# Designing a minibinder for the CED-4 CARD domain

The target is the CARD domain of cell death protein 4 (CED-4) from Caenorhabditis elegans.

Target sequence: MLCEIECRALSTAHTRLIHDFEPRDALTYLEGKNIFTEDHSELISKMSTRLERIANFLRIYRRQASELGPLIDFFNYNNQSHLADFLEDYI

Starting binder: SEEEAKEKLKKMVKESFKELDKVKSPEEREVLKYKILFDLETELGFAIDEKRGIPIPDKELFKIWEKMKEKVDKGADALIEELIKEIEKN

Co-folded model of the target and the binder:
Amino acid sequence: MLCEIECRALSTAHTRLIHDFEPRDALTYLEGKNIFTEDHSELISKMSTRLERIANFLRIYRRQASELGPLIDFFNYNNQSHLADFLEDYI
Amino acid sequence: SEEEAKEKLKKMVKESFKELDKVKSPEEREVLKYKILFDLETELGFAIDEKRGIPIPDKELFKIWEKMKEKVDKGADALIEELIKEIEKN
């Protein structure tokens, strides 16, 4: 589970994630890190709107991950370094 | 303490609804709604986990999330009532 500072970083990033993040792109990556289960990925993927996919992604990540590092690494890998840099600035 | 968490959640809801009232675009209101729910569930989750001494299971927290989503559309008082109920239940 993320600490309070990391939870605030996700909350601050929320509006930027709404503009640029598709959670479906990160699911295989986070399963490979043993952060998400297949059930988590199914829950996120089944949401019909990107807004709901982002909401459920962040809720699950906050509880399942011990740090923001894996998410930051995904954004850099996915050519979205502006999201990675934003999260790094708040931790 | 449990009582401090309840007061913090009440304050967060009241402030959040004031911010929500300033936003006119339906799309922007929906975005702000989900940010409000994320912040409230974060605080609620910390309070429940501390009271239980172990993390609340994800399936139980998801059920709480669904109730929060329903109550946020009914207004600040309905949402506050639900948050307090969930703390006291656990």

All structures and binding effects described here are computed rather than measured.

## Helices 2 and 3 and the loop between them

Design 1 is F38→S + D58→E. In the parent, here the starting binder, F38 on helix 2 nestles among target L10, S11, L58, R59 and R62, while D58 on helix 3 hydrogen-bonds to target Q64. Our model estimates that the pair leaves binding about unchanged, so the parent stays. S38 only grazes the target, but E58 hydrogen-bonds to target H40 as well as Q64. A gain may offset a loss, or the ring may matter less than its contacts suggest.

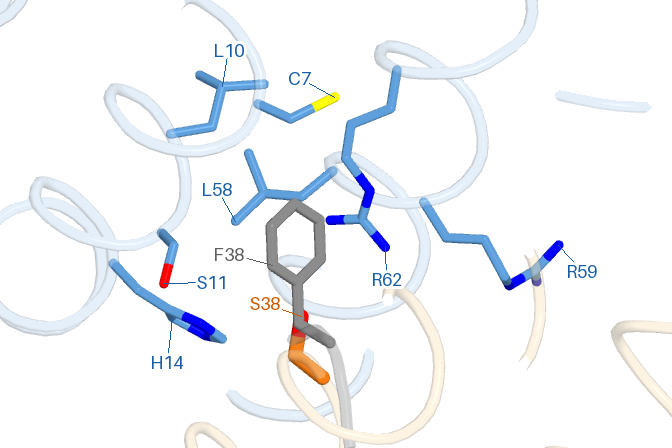
F38→S with target C7, L10, S11, H14, L58, R59 and R62, showing the old side chain in gray, the new in orange and target residues in blue. Here and below, any dashes link polar atoms that lie close in one sampled model; the description keeps to bonds found in a majority of the models.

Design 2 is T42→F + F62→I. Binder T42 touches target C7 and hydrogen-bonds to R62, and binder F62 rests on target L43. In silico, these substitutions should lower affinity, and they are dropped. Both new side chains keep the same neighbors, but F42 has no hydroxyl to offer target R62, a plausible cost.

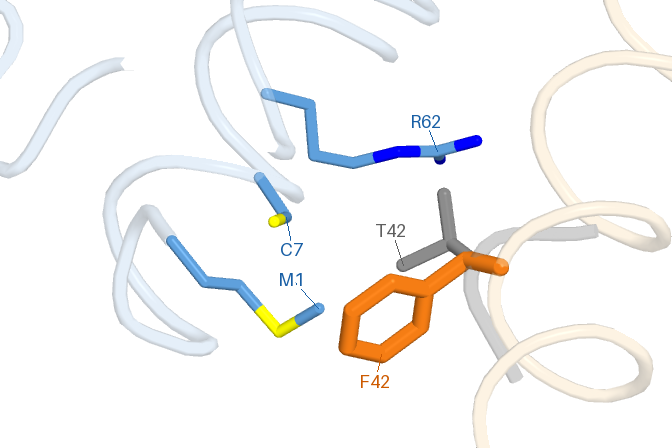
T42→F with target M1, C7 and R62.

Design 3 is Y34→K + P55→D + I56→W. Binder Y34 lies against target L51 and A55 and hydrogen-bonds to E52. In the binder's loop, P55 grazes target R63 and I56 makes a backbone hydrogen bond with it. The predicted status is affinity diminished versus the parent. K34 forms a salt bridge with target E52 but leaves A55, while W56 leans on target R63 without the hydrogen bond. The new charge pair may not repay those losses.

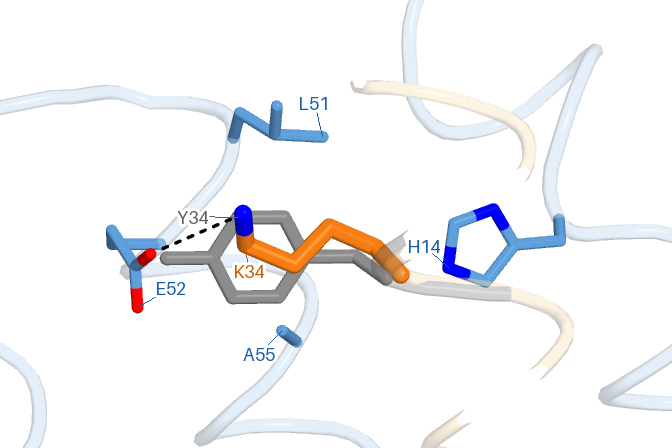
Y34→K with target H14, L51, E52 and A55.

Design 4 is L61→W + W65→Q. On helix 3, L61 contacts target R63 and W65 contacts target R59. When this pair is examined, computed binding is diminished. Both contacts persist, and Q65 adds a backbone hydrogen bond, but binder F38 and E41 no longer lie against target R59. Glutamine may cover that arginine less well than a broad ring, or W61 may be too bulky.

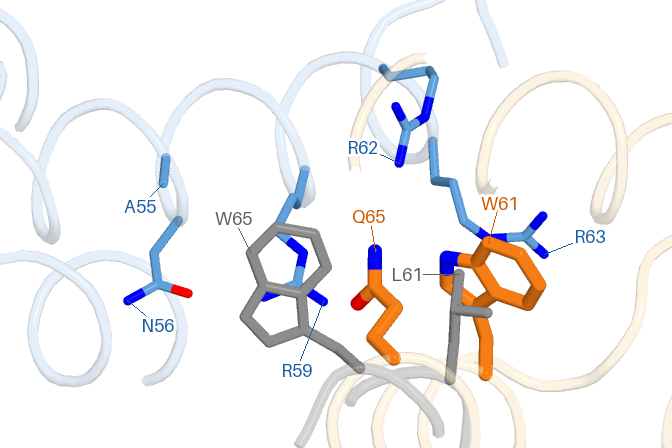
L61→W + W65→Q with target A55, N56, R59, R62 and R63.

Design 5 is F38→W + E41→S + K69→N. Binder F38 occupies the patch around target L10 and L58, E41 forms salt bridges with target R59 and R62, and K69 just reaches target E52. Our model estimates that the combination greatly diminishes binding. W38 makes extensive contact, but S41 loses the salt bridges and binder T42 loses its hydrogen bond to target R62. The larger ring may disturb the polar network around that arginine, though its effect is not isolated.

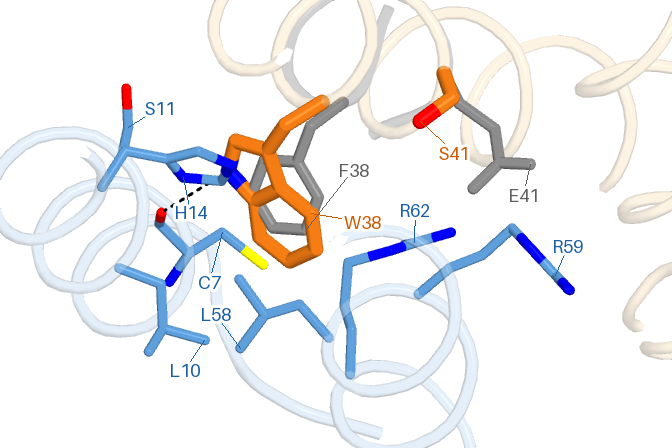
F38→W + E41→S with target C7, L10, S11, H14, L58, R59 and R62.

Design 6 is F38→T + F46→L, replacing the rings that lie against target L10 and L58 and against target M1 and E4, respectively. In silico, this should lower affinity. T38 reaches target H14 and L58, L46 only brushes target M1, and binder E41 loses its salt bridge to target R62. Reduced coverage of the target's N-terminus may contribute.

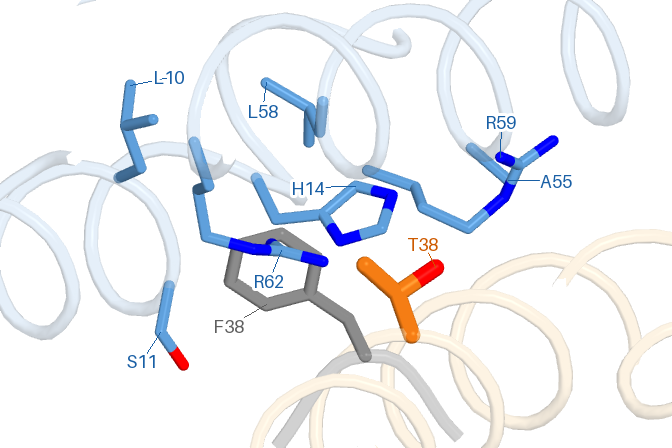
F38→T with target L10, S11, H14, A55, L58, R59 and R62.

Design 7 is Y34→K + I56→V. The parent is still the starting binder, with Y34 against target L51, E52 and A55, and I56 hydrogen-bonded to target R63. Predicted affinity stands far below the parent's. K34 again pairs with target E52, while V56 has no lasting contact. As in design 3, both the tyrosine ring and the backbone bond at position 56 disappear, so either loss could be responsible.

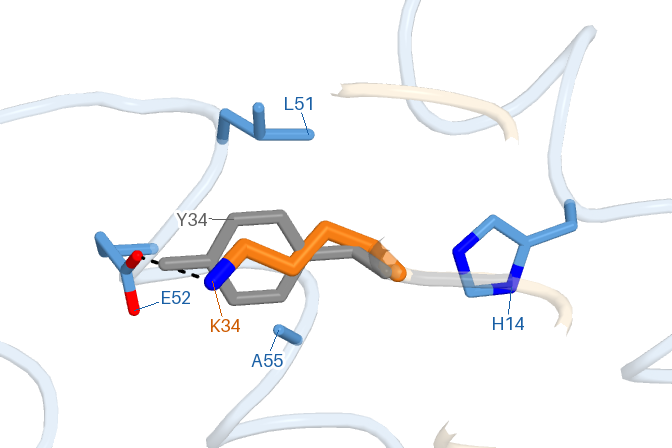
Y34→K with target H14, L51, E52 and A55.

## The target surface from L43 to A55

Design 8 is E30→L + F38→S + F62→M. Binder E30 sits against target L51, F38 among target L10, S11, L58, R59 and R62, and F62 against target L43. Examined together, these substitutions enhance predicted binding, and this design becomes the parent.

L30 gives target L51 a nonpolar partner, and flexible M62 spans target L43 and M47. S38 hydrogen-bonds to target R62 and the backbone of A55. Nearby, binder D39 gains a salt bridge to target R62, and W65 a hydrogen bond to target E52. Since S38 also appears in design 1 without a net gain, the improved hydrophobic contacts are a plausible source of the benefit.

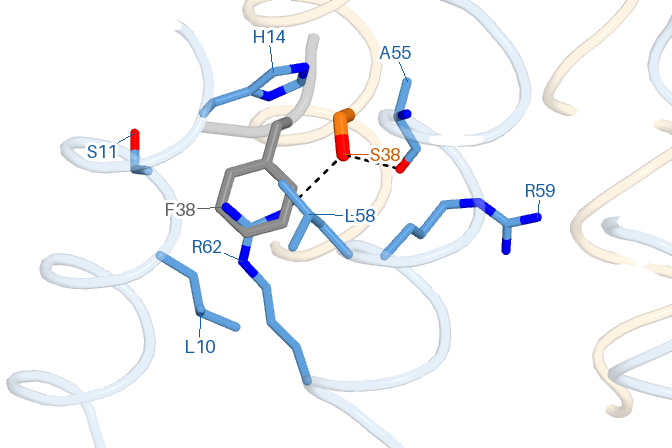
F38→S with target L10, S11, H14, A55, L58, R59 and R62.

Design 9 is L30→E + R52→Y. Binder L30 touches target L51, whereas binder R52 has no regular partner on the target. Our model estimates that binding falls sharply. E30 still meets target L51 and Y52 stays out of contact, but binder S38 loses target A55 and binder D39 loses its salt bridge. This suggests that L51 prefers a nonpolar neighbor, although an indirect effect of Y52 remains possible.

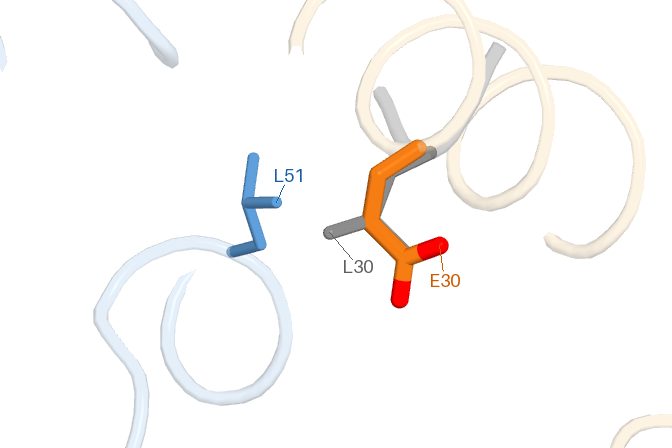
L30→E with target L51.

Design 10 is Y34→H + M62→V + W65→H. Binder Y34 contacts target L51 and E52, M62 contacts target L43 and M47, and W65 spreads over target E52, A55, N56 and R59. In silico, the set should lower affinity substantially. H34 hydrogen-bonds to target E52, but V62 and H65 retreat to target R59 alone. The smaller side chains probably leave too much of this surface uncovered.

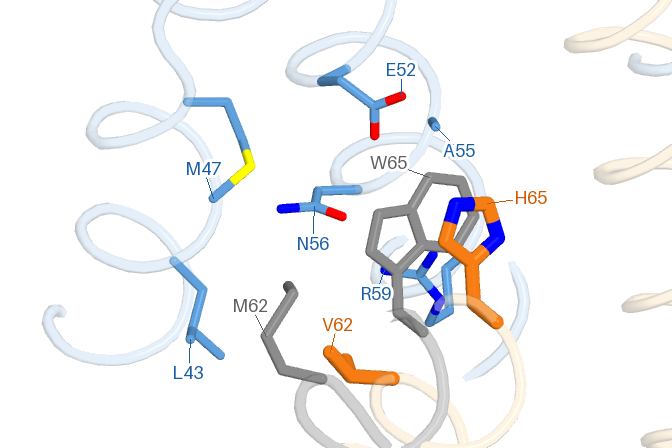
M62→V + W65→H with target L43, M47, E52, A55, N56 and R59.

## Around target R59, R62 and R63

Design 11 is M12→E + D58→E. Binder M12, on helix 1, has no persistent target contact, and D58 now hydrogen-bonds to target H40. The predicted status is affinity slightly improved, and both substitutions are carried forward. E12 remains off the interface, while E58 lies against target H40 and I60 and forms a salt bridge with R59. Glutamate's extra reach may explain the small gain, though design 1 suggests that any benefit depends on context.

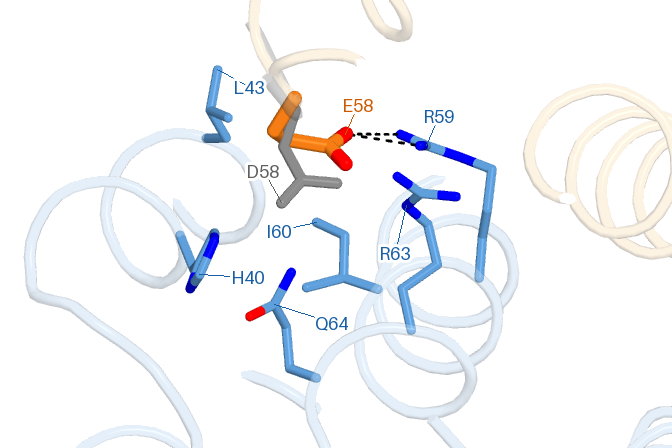
D58→E with target H40, L43, R59, I60, R63 and Q64.

Design 12 is T42→E + K69→Y. Binder T42 hydrogen-bonds to target R62, and K69 now forms a salt bridge with target E52. On examination, modelled binding is greatly diminished. The binder cannot be placed reliably, so no new contacts explain the result. Tyrosine cannot keep the salt bridge, and glutamate may fit poorly where threonine sits, but the cause is uncertain.

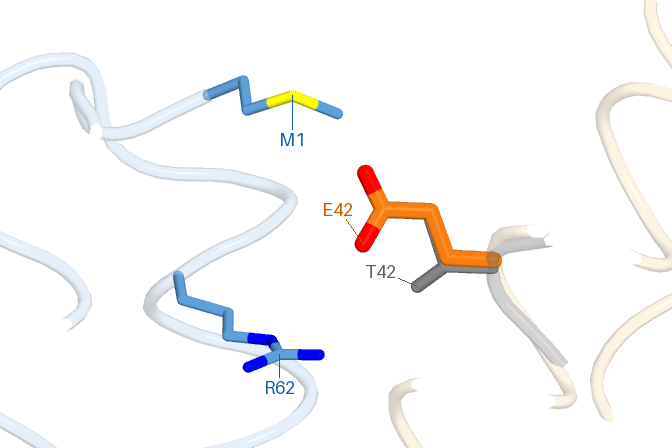
T42→E with target M1 and R62, the old binder superimposed on the new pose.

Design 13 is D39→W + M62→W + W65→N. Binder D39 bonds to target S11 and R62, M62 rests on target L43 and M47, and W65 covers target E52, A55, N56 and R59. Our model estimates a large loss of binding. Again the predicted arrangement is too uncertain to read. Lost charge at position 39, added bulk at 62 and lost ring surface at 65 are all possible causes.

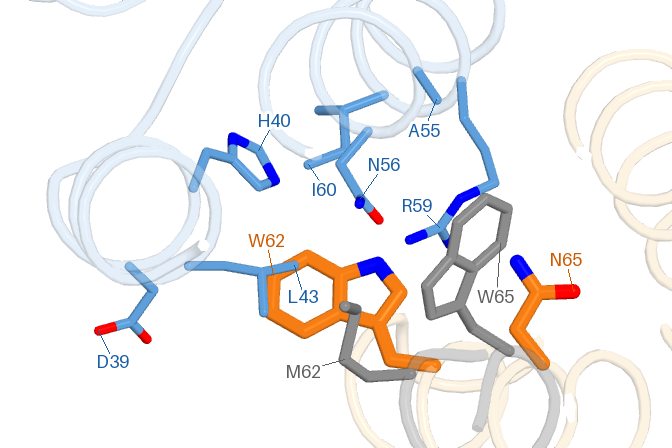
M62→W + W65→N with the target's D39, H40, L43, A55, N56, R59 and I60.

Design 14 is E41→G + A76→P. Binder E41 forms a salt bridge with target R59, while A76, on helix 4, has no stable target contact. In silico, the pair should raise affinity slightly, and this design becomes the parent. G41 hardly reaches target R59 and P76 stays off the interface, but binder E58 gains a salt bridge to target R63, which may compensate. Glycine and proline usually destabilize helices, and the contacts do not clearly explain the gain.

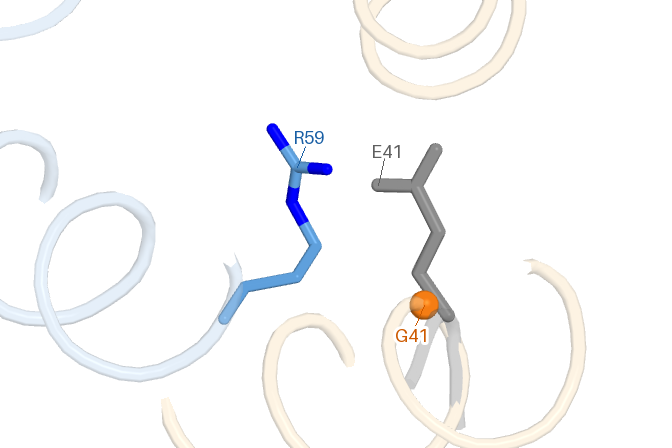
E41→G with target R59.

Design 15 is F46→N + I56→L. Binder F46 now touches target M1, C7, R62 and R63, and I56 has its backbone hydrogen bond with target R63. Predicted affinity is roughly retained from the parent, which stays in place. N46 keeps only target M1, while L56 preserves the backbone bond. The ring at position 46 therefore seems dispensable in this setting.

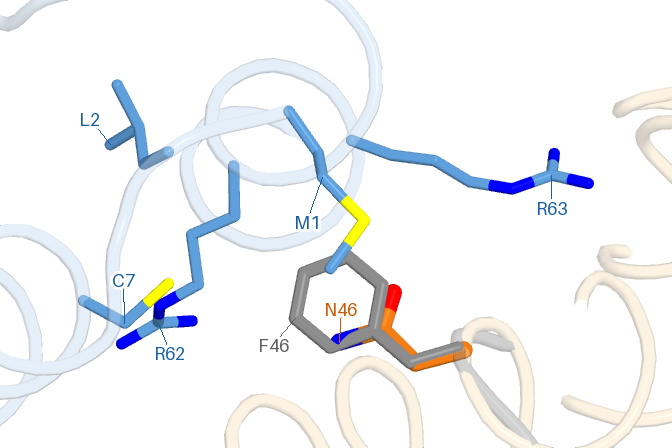
F46→N with target M1, L2, C7, R62 and R63.

Design 16 is S38→E + F46→W. Binder S38 hydrogen-bonds to target A55 and R62, and F46 lies among target M1, C7, R62 and R63. With this pair examined, expected binding is far weaker. E38 forms a salt bridge with target R62, and W46 keeps most of the old ring's neighbors. However, hydrogen bonds from binder D39 to target S11 and from binder T42 to target R62 disappear. The larger residues may displace an arrangement worth more than the new salt bridge.

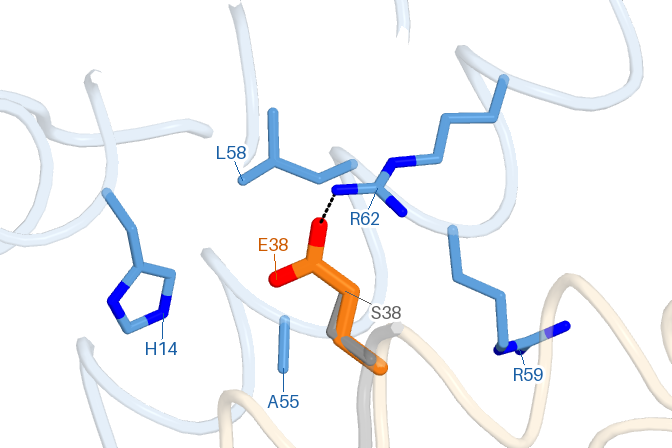
S38→E with target H14, A55, L58, R59 and R62.

## The whole interface

The best design overall is design 14, predicted to bind far better than the starting binder, with a confidently modelled interface. It carries M12→E + E30→L + F38→S + E41→G + D58→E + F62→M + A76→P.

Final binder: SEEEAKEKLKKEVKESFKELDKVKSPEERLVLKYKILSDLGTELGFAIDEKRGIPIPEKELMKIWEKMKEKVDKGPDALIEELIKEIEKN

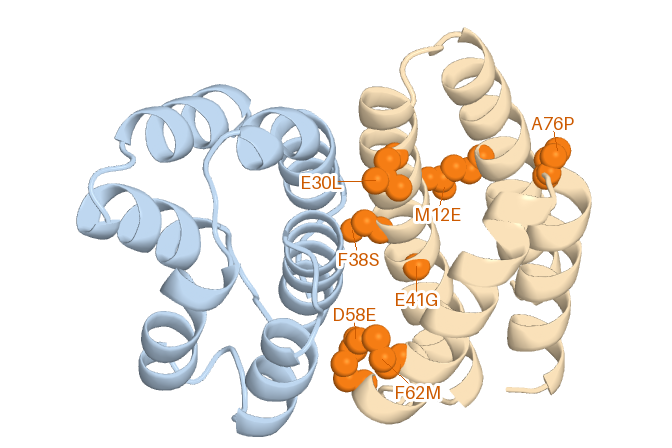
The final complex, with the target in pale blue, the binder in pale orange and side chains that differ from the start as orange spheres.

Because every design combines substitutions, preferences at single positions are inferences. Over target L43, M47, L51 and A55, the predictions favor nonpolar and aromatic coverage from binder L30, Y34, M62 and W65. Around target R62 they favor compact polar side chains, namely binder S38, D39 and T42. They also favor complementary charges, with binder E58 reaching target R59 and R63 and binder K69 meeting target E52, and a residue at loop position 56 that preserves the backbone bond to target R63.

Binder positions 41 and 46 appear more tolerant. The predictions disfavor combinations that shrink the aromatics at 34 or 65, return an acid to 30, or put larger side chains in place of S38 or T42, even when a new salt bridge forms.